# Reading a nanobody interface with adenylate kinase

The starting design is a nanobody (VHH) modelled against adenylate kinase from an unclassified Richelia. Since the structures and outcomes here are computed, take every effect on binding as a prediction.

Target: MPLNQILLFGTPGSGKSTLAKTVAATTDITYISMSQLIQDEVTSLSVLGSEIKYYQDNMLSYPPLLLHPIVEKVITEYRGVSFILDSYPKNWGEVKTLQEVVGTNNFNFSHLIELHLNHEQAQERIKERISESSNKEKPARFDDKPEIVVERIRRYESEIRPLINECQSFCKESFEIDSSLTRREVYLNFLAILETN

Starting nanobody: QVKLQQSGGGLVQPGGSLRLSCAASESIFSYFAAGWYRQAPGNQRELVATINTDGSTHYADSVKGRFTISRDNAKNTVYLQMNNLEPGDTAVYYCNLAYNYEDDPNLDYWGQGTQVTVSS

Predicted complex (target, then binder):
């Protein structure tokens, strides 16, 4: 039985986490957030969690291999189920760690999927989000400021998109989804990709 | 784009003092944690001190009691007061602003570096 084991990327403003959670709520696919797994480790007060907390508290980048046990646990424990891995990798060191884990475990993701927006589309999507906040009594986020929005998009384009090309080597197939479409259209396109598995 | 401009530094005798400054070009400075790092020739860059948005601080053991990090959000500036300097403090000092995201690349910015030399 083919499994849908998905490495997920998305431009800022694409609604990546919302889509992933919606898919998990409507299918048998498990949503796995690396950032949540890291936080769970920290709150468990394990030796690893304490090491991670040291880096978080001091605003330090994690050493490349610090997250290896968490990533290996994902690959080994979820090998028999469909899942979406979100929030990982985010830099070249993490790509190298993932390559080592998948190689050691003889594993390949079934899909690499990027929810794609170009620079202008991403700015527009975030602008829409800001407009919606102004109409609701929600506080504006610090990172909704125009100069920060531009920087988030620029860093994604310069730091994440090159990683996607490298990650394809341990994924069976790779896809982009035009995330300028409606949320419903993006969801249906996502499901259509999985049907070809 | 946020730019960091460093000032201060120079040559000083052991036991002397220096104050480093790092000014950010944008008013968003107050949202960032700030820090000072240093790198001596042939060594990796190492943390010296950090100051979070709530004013809490952390220091490397080698500088505790001698160095003080502070910030002035109105001036978008982070400072490092260095007292009782030792030859082992000789390095290029870099300021850093950091904001960590869970799902996106972190925002971080680095100053150009300032040489501090402690020699008798």
């Amino acid at each position: 039985m083919p499994l849908n084991q998905i490495l997920l990327f998305g431009t800022p403003g694409s609604g990546k986490s919302t889509l992933a959670k919606t898919v998990a709520a409507t299918t048998d696919i498990t949503y796995i957030s690396m950032s949540q797994l890291i936080q769970d480790e920290v709150t468990s007060l394990s030796v690893l969690g304490s090491e991670i907390k040291y880096y978080q508290d001091n605003m330090l980048s994690y050493p490349p291999l610090l997250l290896h046990p968490i990533v290996e646990k994902v690959i080994t424990e979820y090998r028999g189920v469909s899942f979406i891995l979100d929030s990982y990798p985010k830099n070249w060191g993490e790509v190298k760690t993932l390559q080592e884990v998948v190689g050691t475990n003889n594993f390949n993701f079934s899909h690499l999927i990027e929810l794609h927006l170009n620079h202008e589309q991403a700015q527009e999507r975030i602008k829409e989000r800001i407009s919606e906040s102004s109409n609701k009594e929600k506080p504006a986020r610090f990172d909704d400021k125009p100069e920060i929005v531009v920087e988030r998009i620029r860093r994604y384009e310069s730091e994440i998109r090159p990683l996607i090309n490298e990650c394809q080597s341990f994924c069976k197939e790779s896809f982009e989804i035009d995330s300028s479409l409606t949320r419903r259209e993006v969801y249906l396109n996502f499901l259509a990709i999985l049907e070809t598995n | 784009q946020v730019k960091l401009q460093q000032s201060g530094g120079g040559l000083v005798q052991p036991g002397g003092s220096l104050r480093l400054s790092c000014a950010a070009s944008e008013s968003i400075f107050s949202y960032f944690a700030a820090g000072w790092y240093r790198q001596a020739p042939g060594n990796q860059r190492e943390l010296v001190a950090t100051i979070n948005t709530d004013g809490s601080t952390h220091y490397a053991d080698s500088v505790k009691g001698r160095f003080t990090i502070s910030r002035d959000n109105a001036k978008n500036t982070v400072y490092l007061q260095m007292n009782n300097l030792e030859p082992g403090d000789t390095a290029v000092y870099y300021c850093n602003l950091a904001y960590n995201y869970e799902d996106d690349p972190n925002l971080d910015y680095w100053g150009q570096g300032t040489q501090v030399t402690v020699s008798s």

Numbering is sequential along each chain, without an antibody scheme. The binder's CDR3 makes most of the contacts, with Asp104 and Asp108 forming salt bridges to target Arg152 and Arg155. CDR1 lies against target Phe142, Lys145 and Ile148, while binder Ala33, Tyr37 and His58 meet the target's Asn58–Leu60 stretch. Each candidate is compared with the template, meaning the best design so far.

## 1. N100R

Binder Asn100, in CDR3, only grazes target Met59. The binder bearing N100R is predicted to perform much like the template, which stays. Arginine hydrogen-bonds to the backbone of target Leu60, with no evident net benefit.

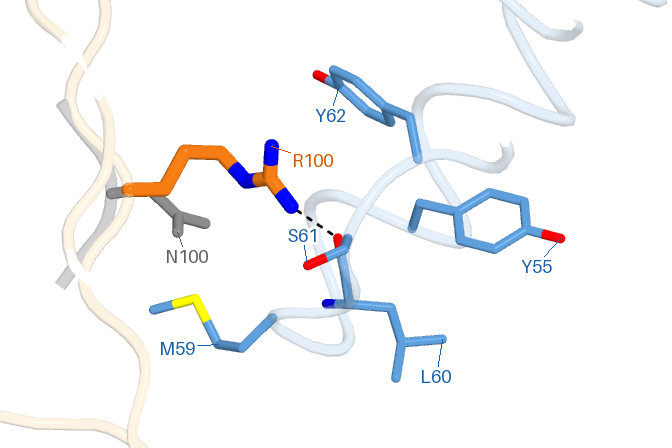
N100R near target Met59 and Leu60, with the old side chain gray, the new one orange and target residues blue. These views use one predicted model apiece and draw its polar contacts as dashes; the text counts only contacts that most of the models share.

## 2. Y101F and E102P

In CDR3, Tyr101 hydrogen-bonds to target Asp143 and rests against Arg152, Glu102 touches Ser35, and both bond to Lys90 through the backbone. Predicted affinity improves, making this the template.

Phe101 gives up the Asp143 bond, keeps the Lys90 bond and nestles against target Phe142 and Arg152. Pro102 makes little contact. Aromatic packing or a stiffer loop could explain the gain, but the substitutions are not separated.

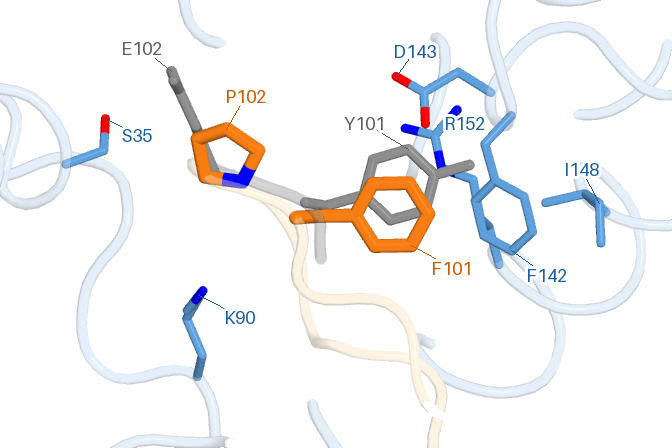
Y101F and E102P with target Ser35, Lys90, Phe142, Asp143 and Arg152.

## 3. Y31S, T50V and Y109N

Tyr31 in CDR1 lies against target Lys145 and Ile148, Thr50 in CDR2 brushes Asn58 and Leu60, and Tyr109 in CDR3 hydrogen-bonds to Glu151. Carrying these substitutions, the binder is predicted to bind far worse. It cannot be placed reliably, so removing the aromatic rings is only a plausible cause.

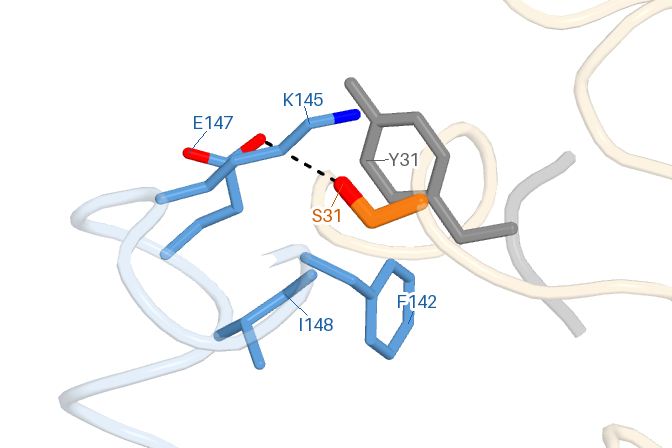
Y31S near target Phe142, Lys145, Glu147 and Ile148.

## 4. N100M, D104E and L107K

Within CDR3, Asn100 now contacts target Met59 and bonds to the Leu60 backbone, Asp104 pairs with Arg152, and Leu107 rests on Glu151 and Arg155. If these substitutions are made, the binder is expected to bind much worse. No dependable pose emerges. Lysine near the target's arginines may be unfavorable, though any of the changes could contribute.

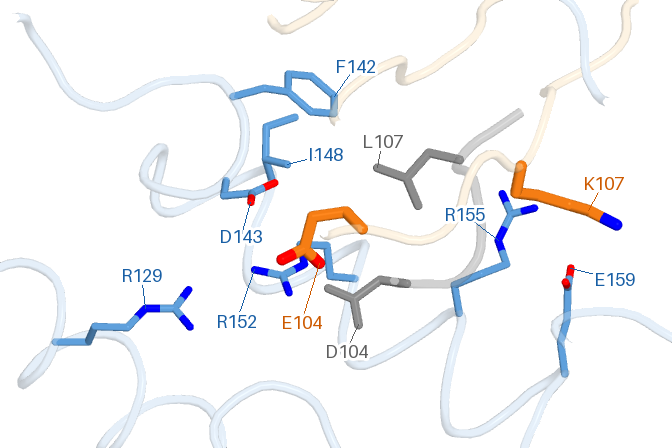
L107K and D104E, laid onto the earlier design's pose, near target Ile148, Arg152 and Arg155.

## 5. D104F

Binder Asp104 has a salt bridge to target Arg152 and a backbone hydrogen bond to Lys90. The computed verdict on D104F is an impaired binder. The ring contacts target Pro12, Arg152, Arg155 and Tyr156, but both original bonds disappear, as do binder Asp108's bonds to Arg155. Added packing apparently cannot replace charge pairing in this basic patch.

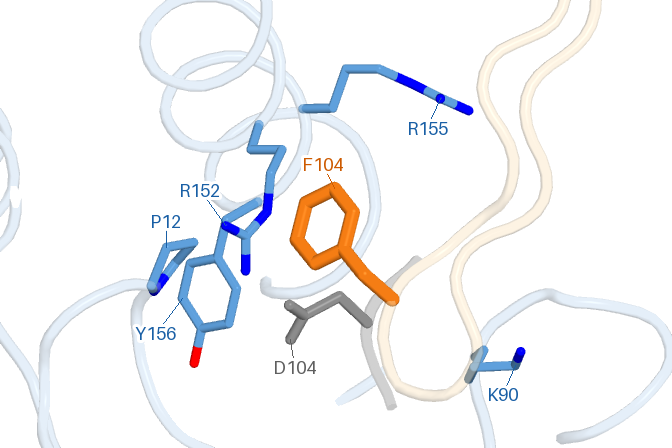
D104F with target Pro12, Lys90, Arg152, Arg155 and Tyr156.

## 6. F32L, N100D and P102R

Phe32 in CDR1 touches target Ile148, Asn100 meets Met59 and Leu60, and Pro102 sits loosely by Ser35, Ser87 and Lys90. The binder bearing all three substitutions falls far below the template in predicted binding. Its placement is too uncertain to show whether the lost ring, the new charges or a looser loop matters.

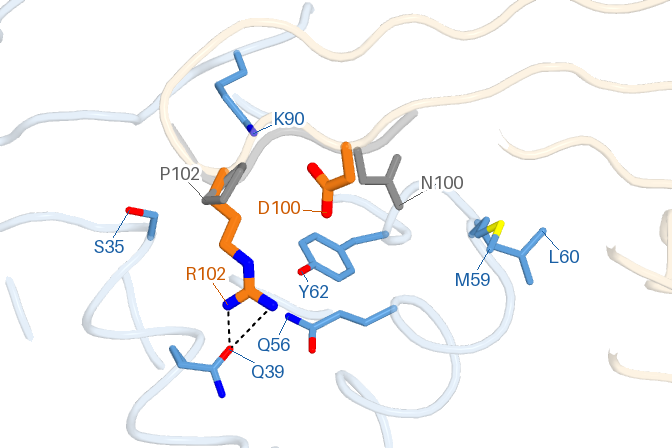
P102R and N100D near target Ser35, Met59, Leu60 and Lys90.

## 7. N106Y and L107M

In CDR3, Asn106 hydrogen-bonds to target Ser61, and Leu107 lies against Glu151 and Arg155. Predicted affinity is compromised.

Tyr106 reaches target Tyr62, Lys90 and Asn91 and bonds to Glu94 and Arg155, while Met107 meets Glu151 and Arg152. Binder Phe101 loses its Arg152 contact, so the loop may be displaced, but these plentiful contacts do not clearly explain the decline.

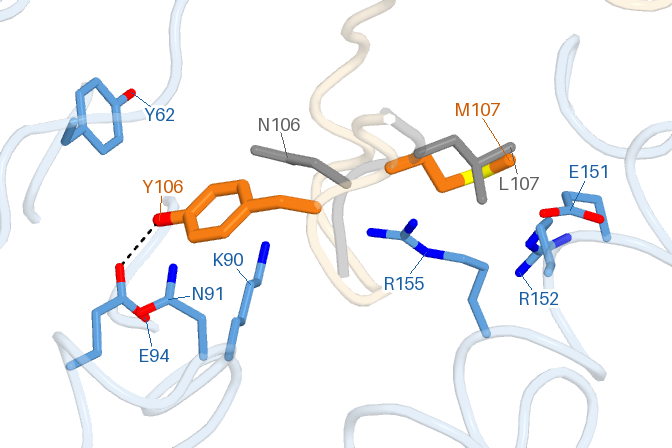
N106Y and L107M with target Tyr62, Lys90, Glu94, Glu151 and Arg152.

## 8. L107F

Binder Leu107 rests against target Glu151 and Arg155. Carrying L107F, the binder is predicted to bind worse. The ring adds contacts with target Ile148 and Arg152, but binder Ile28 and Phe32 lose Ile148, and Asp108 loses its backbone bond to Arg155. The extra bulk probably crowds its neighbors.

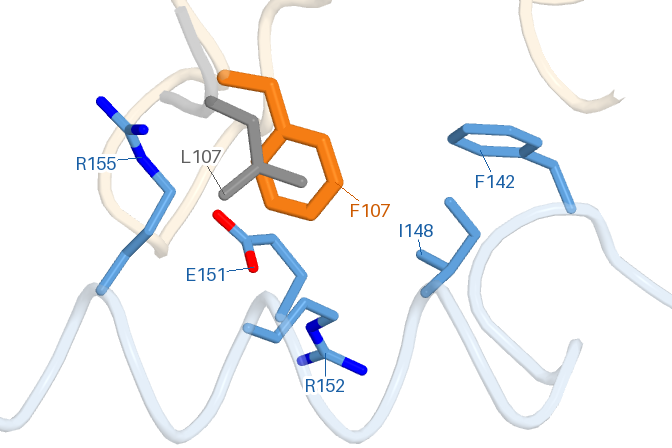
L107F with target Ile148, Glu151, Arg152 and Arg155.

## 9. N100E

Binder Asn100 touches target Met59 and bonds to the Leu60 backbone. If N100E is made, weaker binding is expected. Glutamate only skims Leu60, likely because a carboxylate cannot donate a hydrogen bond to a backbone carbonyl.

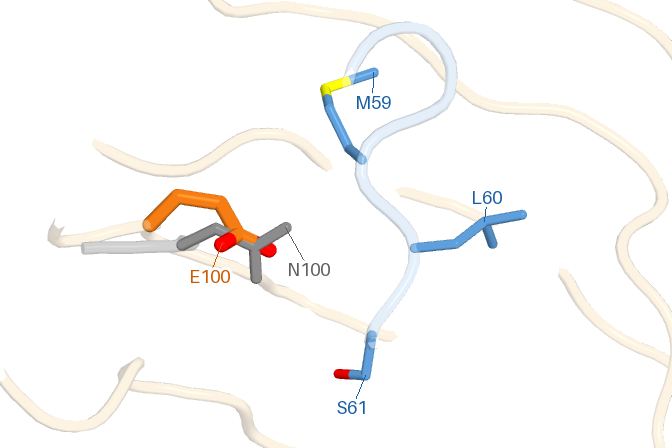
N100E beside target Met59, Leu60 and Ser61.

## 10. A98F, P105V and N106D

In CDR3, Ala98 scarcely reaches target Met59, Pro105 touches Ile160, and Asn106 bonds to Ser61. The computed verdict is an improved binder, which becomes the template.

Phe98 covers target Met59, Leu60 and Ser61, Val105 fits against Arg155, Tyr156 and Ile160, and Asp106 forms a salt bridge with Lys90. Each suits its surroundings, though none can be credited alone. Binder Asn100 meanwhile loses its Leu60 bond.

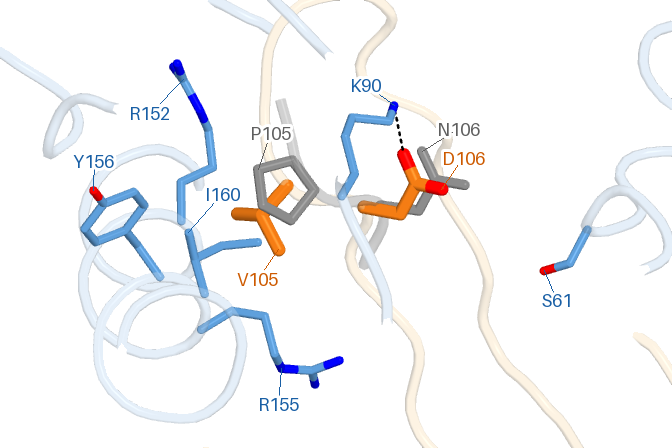
P105V and N106D with target Lys90, Arg155, Tyr156 and Ile160.

## 11. T50S and F98W

Binder Thr50 now hydrogen-bonds to the backbone of target Asn58, and Phe98 covers Met59 through Ser61. The binder bearing T50S and F98W is predicted to underperform the template. Ser50 loses the bond, Trp98 reaches no new residues, and binder Phe32 and Phe101 lose target Ile148. Either substitution might disturb the fit.

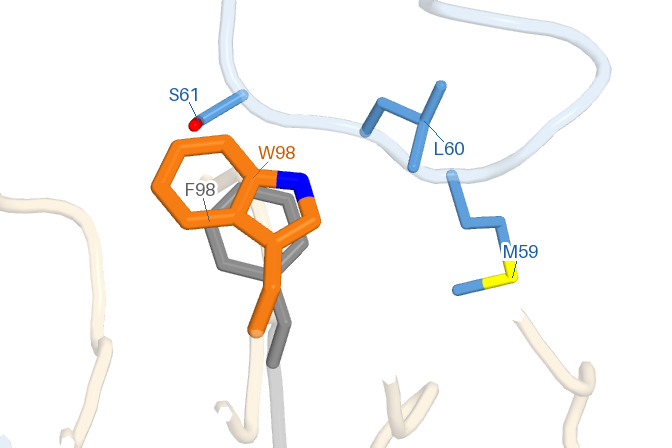
F98W against target Met59, Leu60 and Ser61.

## 12. Y99L

Tyr99 in CDR3 lies against target Phe142. Predicted affinity for Y99L is improved, and it is carried forward. Leucine keeps the same partner, so the contacts do not explain the gain. A smaller nonpolar side chain may simply fit better.

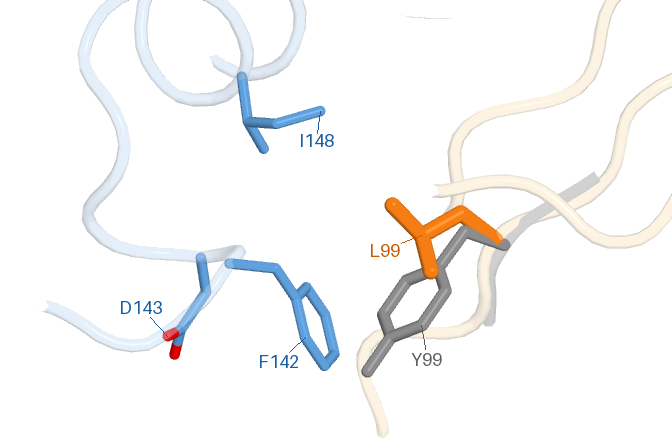
Y99L near target Phe142, Asp143 and Ile148.

## 13. Y31R and P102S

Binder Tyr31 spans target Lys145, Glu147 and Ile148, while Pro102 lightly touches Ser35, Ser87 and Lys90. Carrying both substitutions, the binder is predicted to bind far worse.

Arg31 still touches Lys145 and Ile148 but brings positive charge close to that lysine. Ser102 remains peripheral, and binder Leu99 loses target Phe142. Repulsion and added loop flexibility are both plausible causes.

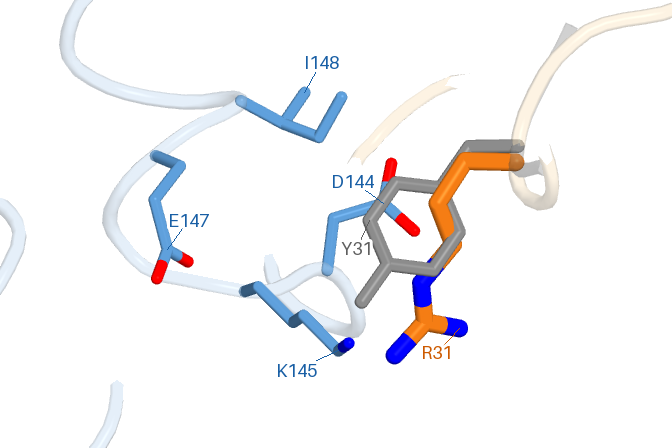
Y31R near target Lys145, Glu147 and Ile148.

## 14. I28K, Y31W and D103H

In CDR1, Ile28 and Tyr31 both contact target Glu147 and Ile148. Asp103 in CDR3 hydrogen-bonds to Ser35 and Ser87, with a backbone bond to Lys16. If all three are substituted, binding is expected to be much worse. Without a trustworthy pose, disrupted CDR1 packing and lost serine bonds remain guesses.

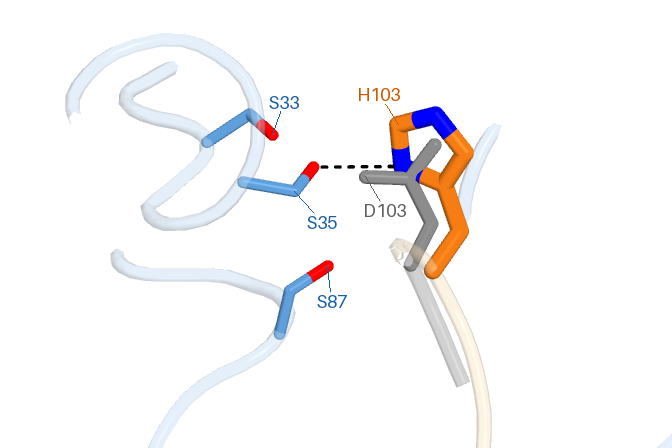
D103H near target Ser33, Ser35 and Ser87.

## 15. Y109N

Binder Tyr109 hydrogen-bonds to target Glu151. The computed verdict on Y109N is a severely impaired binder, with no reliable placement. Asparagine may be too short to reach Glu151, or the ring may support the base of CDR3. This substitution alone could account for candidate 3's decline, although that template differed.

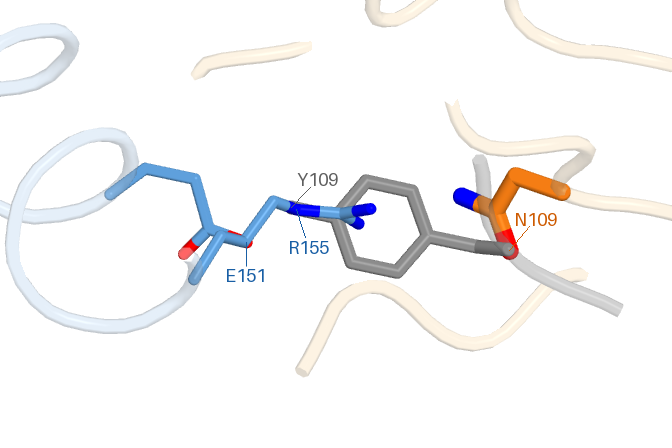
Y109N near target Glu151 and Arg155.

## 16. N100R

In this template, binder Asn100 makes only glancing contact with target Lys90. The binder bearing N100R is predicted to outperform the template and replaces it.

Arginine hydrogen-bonds to the backbones of target Tyr55 and Leu60 and lies against Tyr62. The same substitution made little difference in candidate 1, so the intervening changes probably position this long hydrogen-bond donor more usefully.

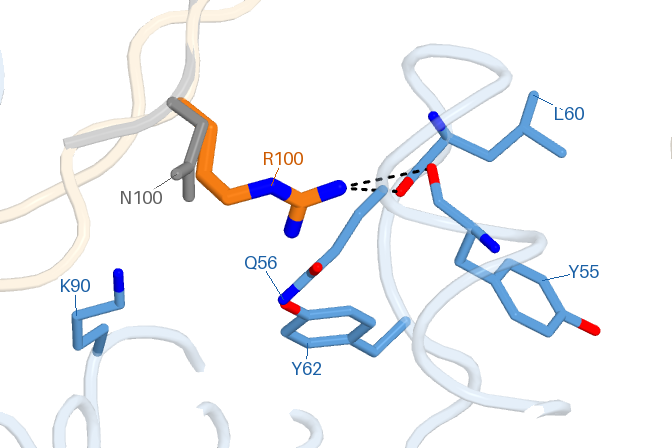
N100R with target Tyr55, Leu60, Tyr62 and Lys90.

## What this target wants from a binder

Candidate 16 is the best design overall, carrying A98F, Y99L, N100R, Y101F, E102P, P105V and N106D. It is predicted to bind far better than the start, with a confidently modelled interface.

Final nanobody: QVKLQQSGGGLVQPGGSLRLSCAASESIFSYFAAGWYRQAPGNQRELVATINTDGSTHYADSVKGRFTISRDNAKNTVYLQMNNLEPGDTAVYYCNLFLRFPDDVDLDYWGQGTQVTVSS

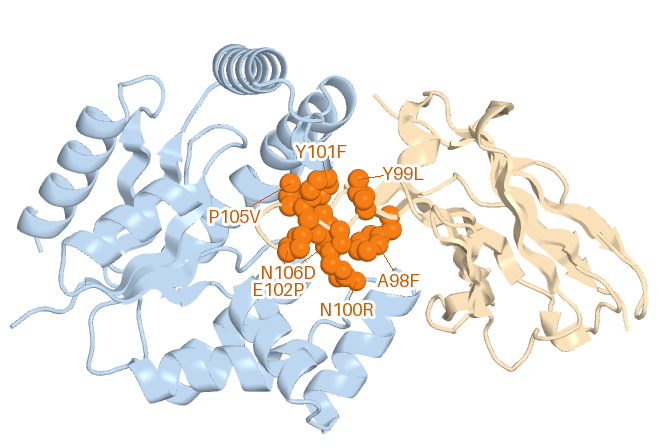
The final complex, with the target pale blue, the binder pale orange and side chains that differ from the start as orange spheres.

The predictions favor an acidic CDR3 facing the target's basic residues: Asp104 with Arg152, Asp106 with Lys90 and Asp108 with Arg155, plus Asp103 bonding to Ser35 and Ser87. Around these they favor well-fitted nonpolar groups, with Phe98 on target Met59 and Leu60, Leu99 and Phe101 on Phe142, Val105 on Ile160, and CDR1's Ile28, Tyr31 and Phe32 on Ile148. Binder Tyr109 should stay at target Glu151, and Arg100 suits the Tyr55 and Leu60 backbone in the final loop.

Single substitutions give the clearest evidence, supporting Leu99 and Arg100 and arguing against glutamate at binder position 100, phenylalanine at 104 or 107, and asparagine at 109. Positive charge near target Lys145 is a more tentative warning. Throughout, extra contacts are a poor guide to predicted binding when they cost a salt bridge or displace a neighbor.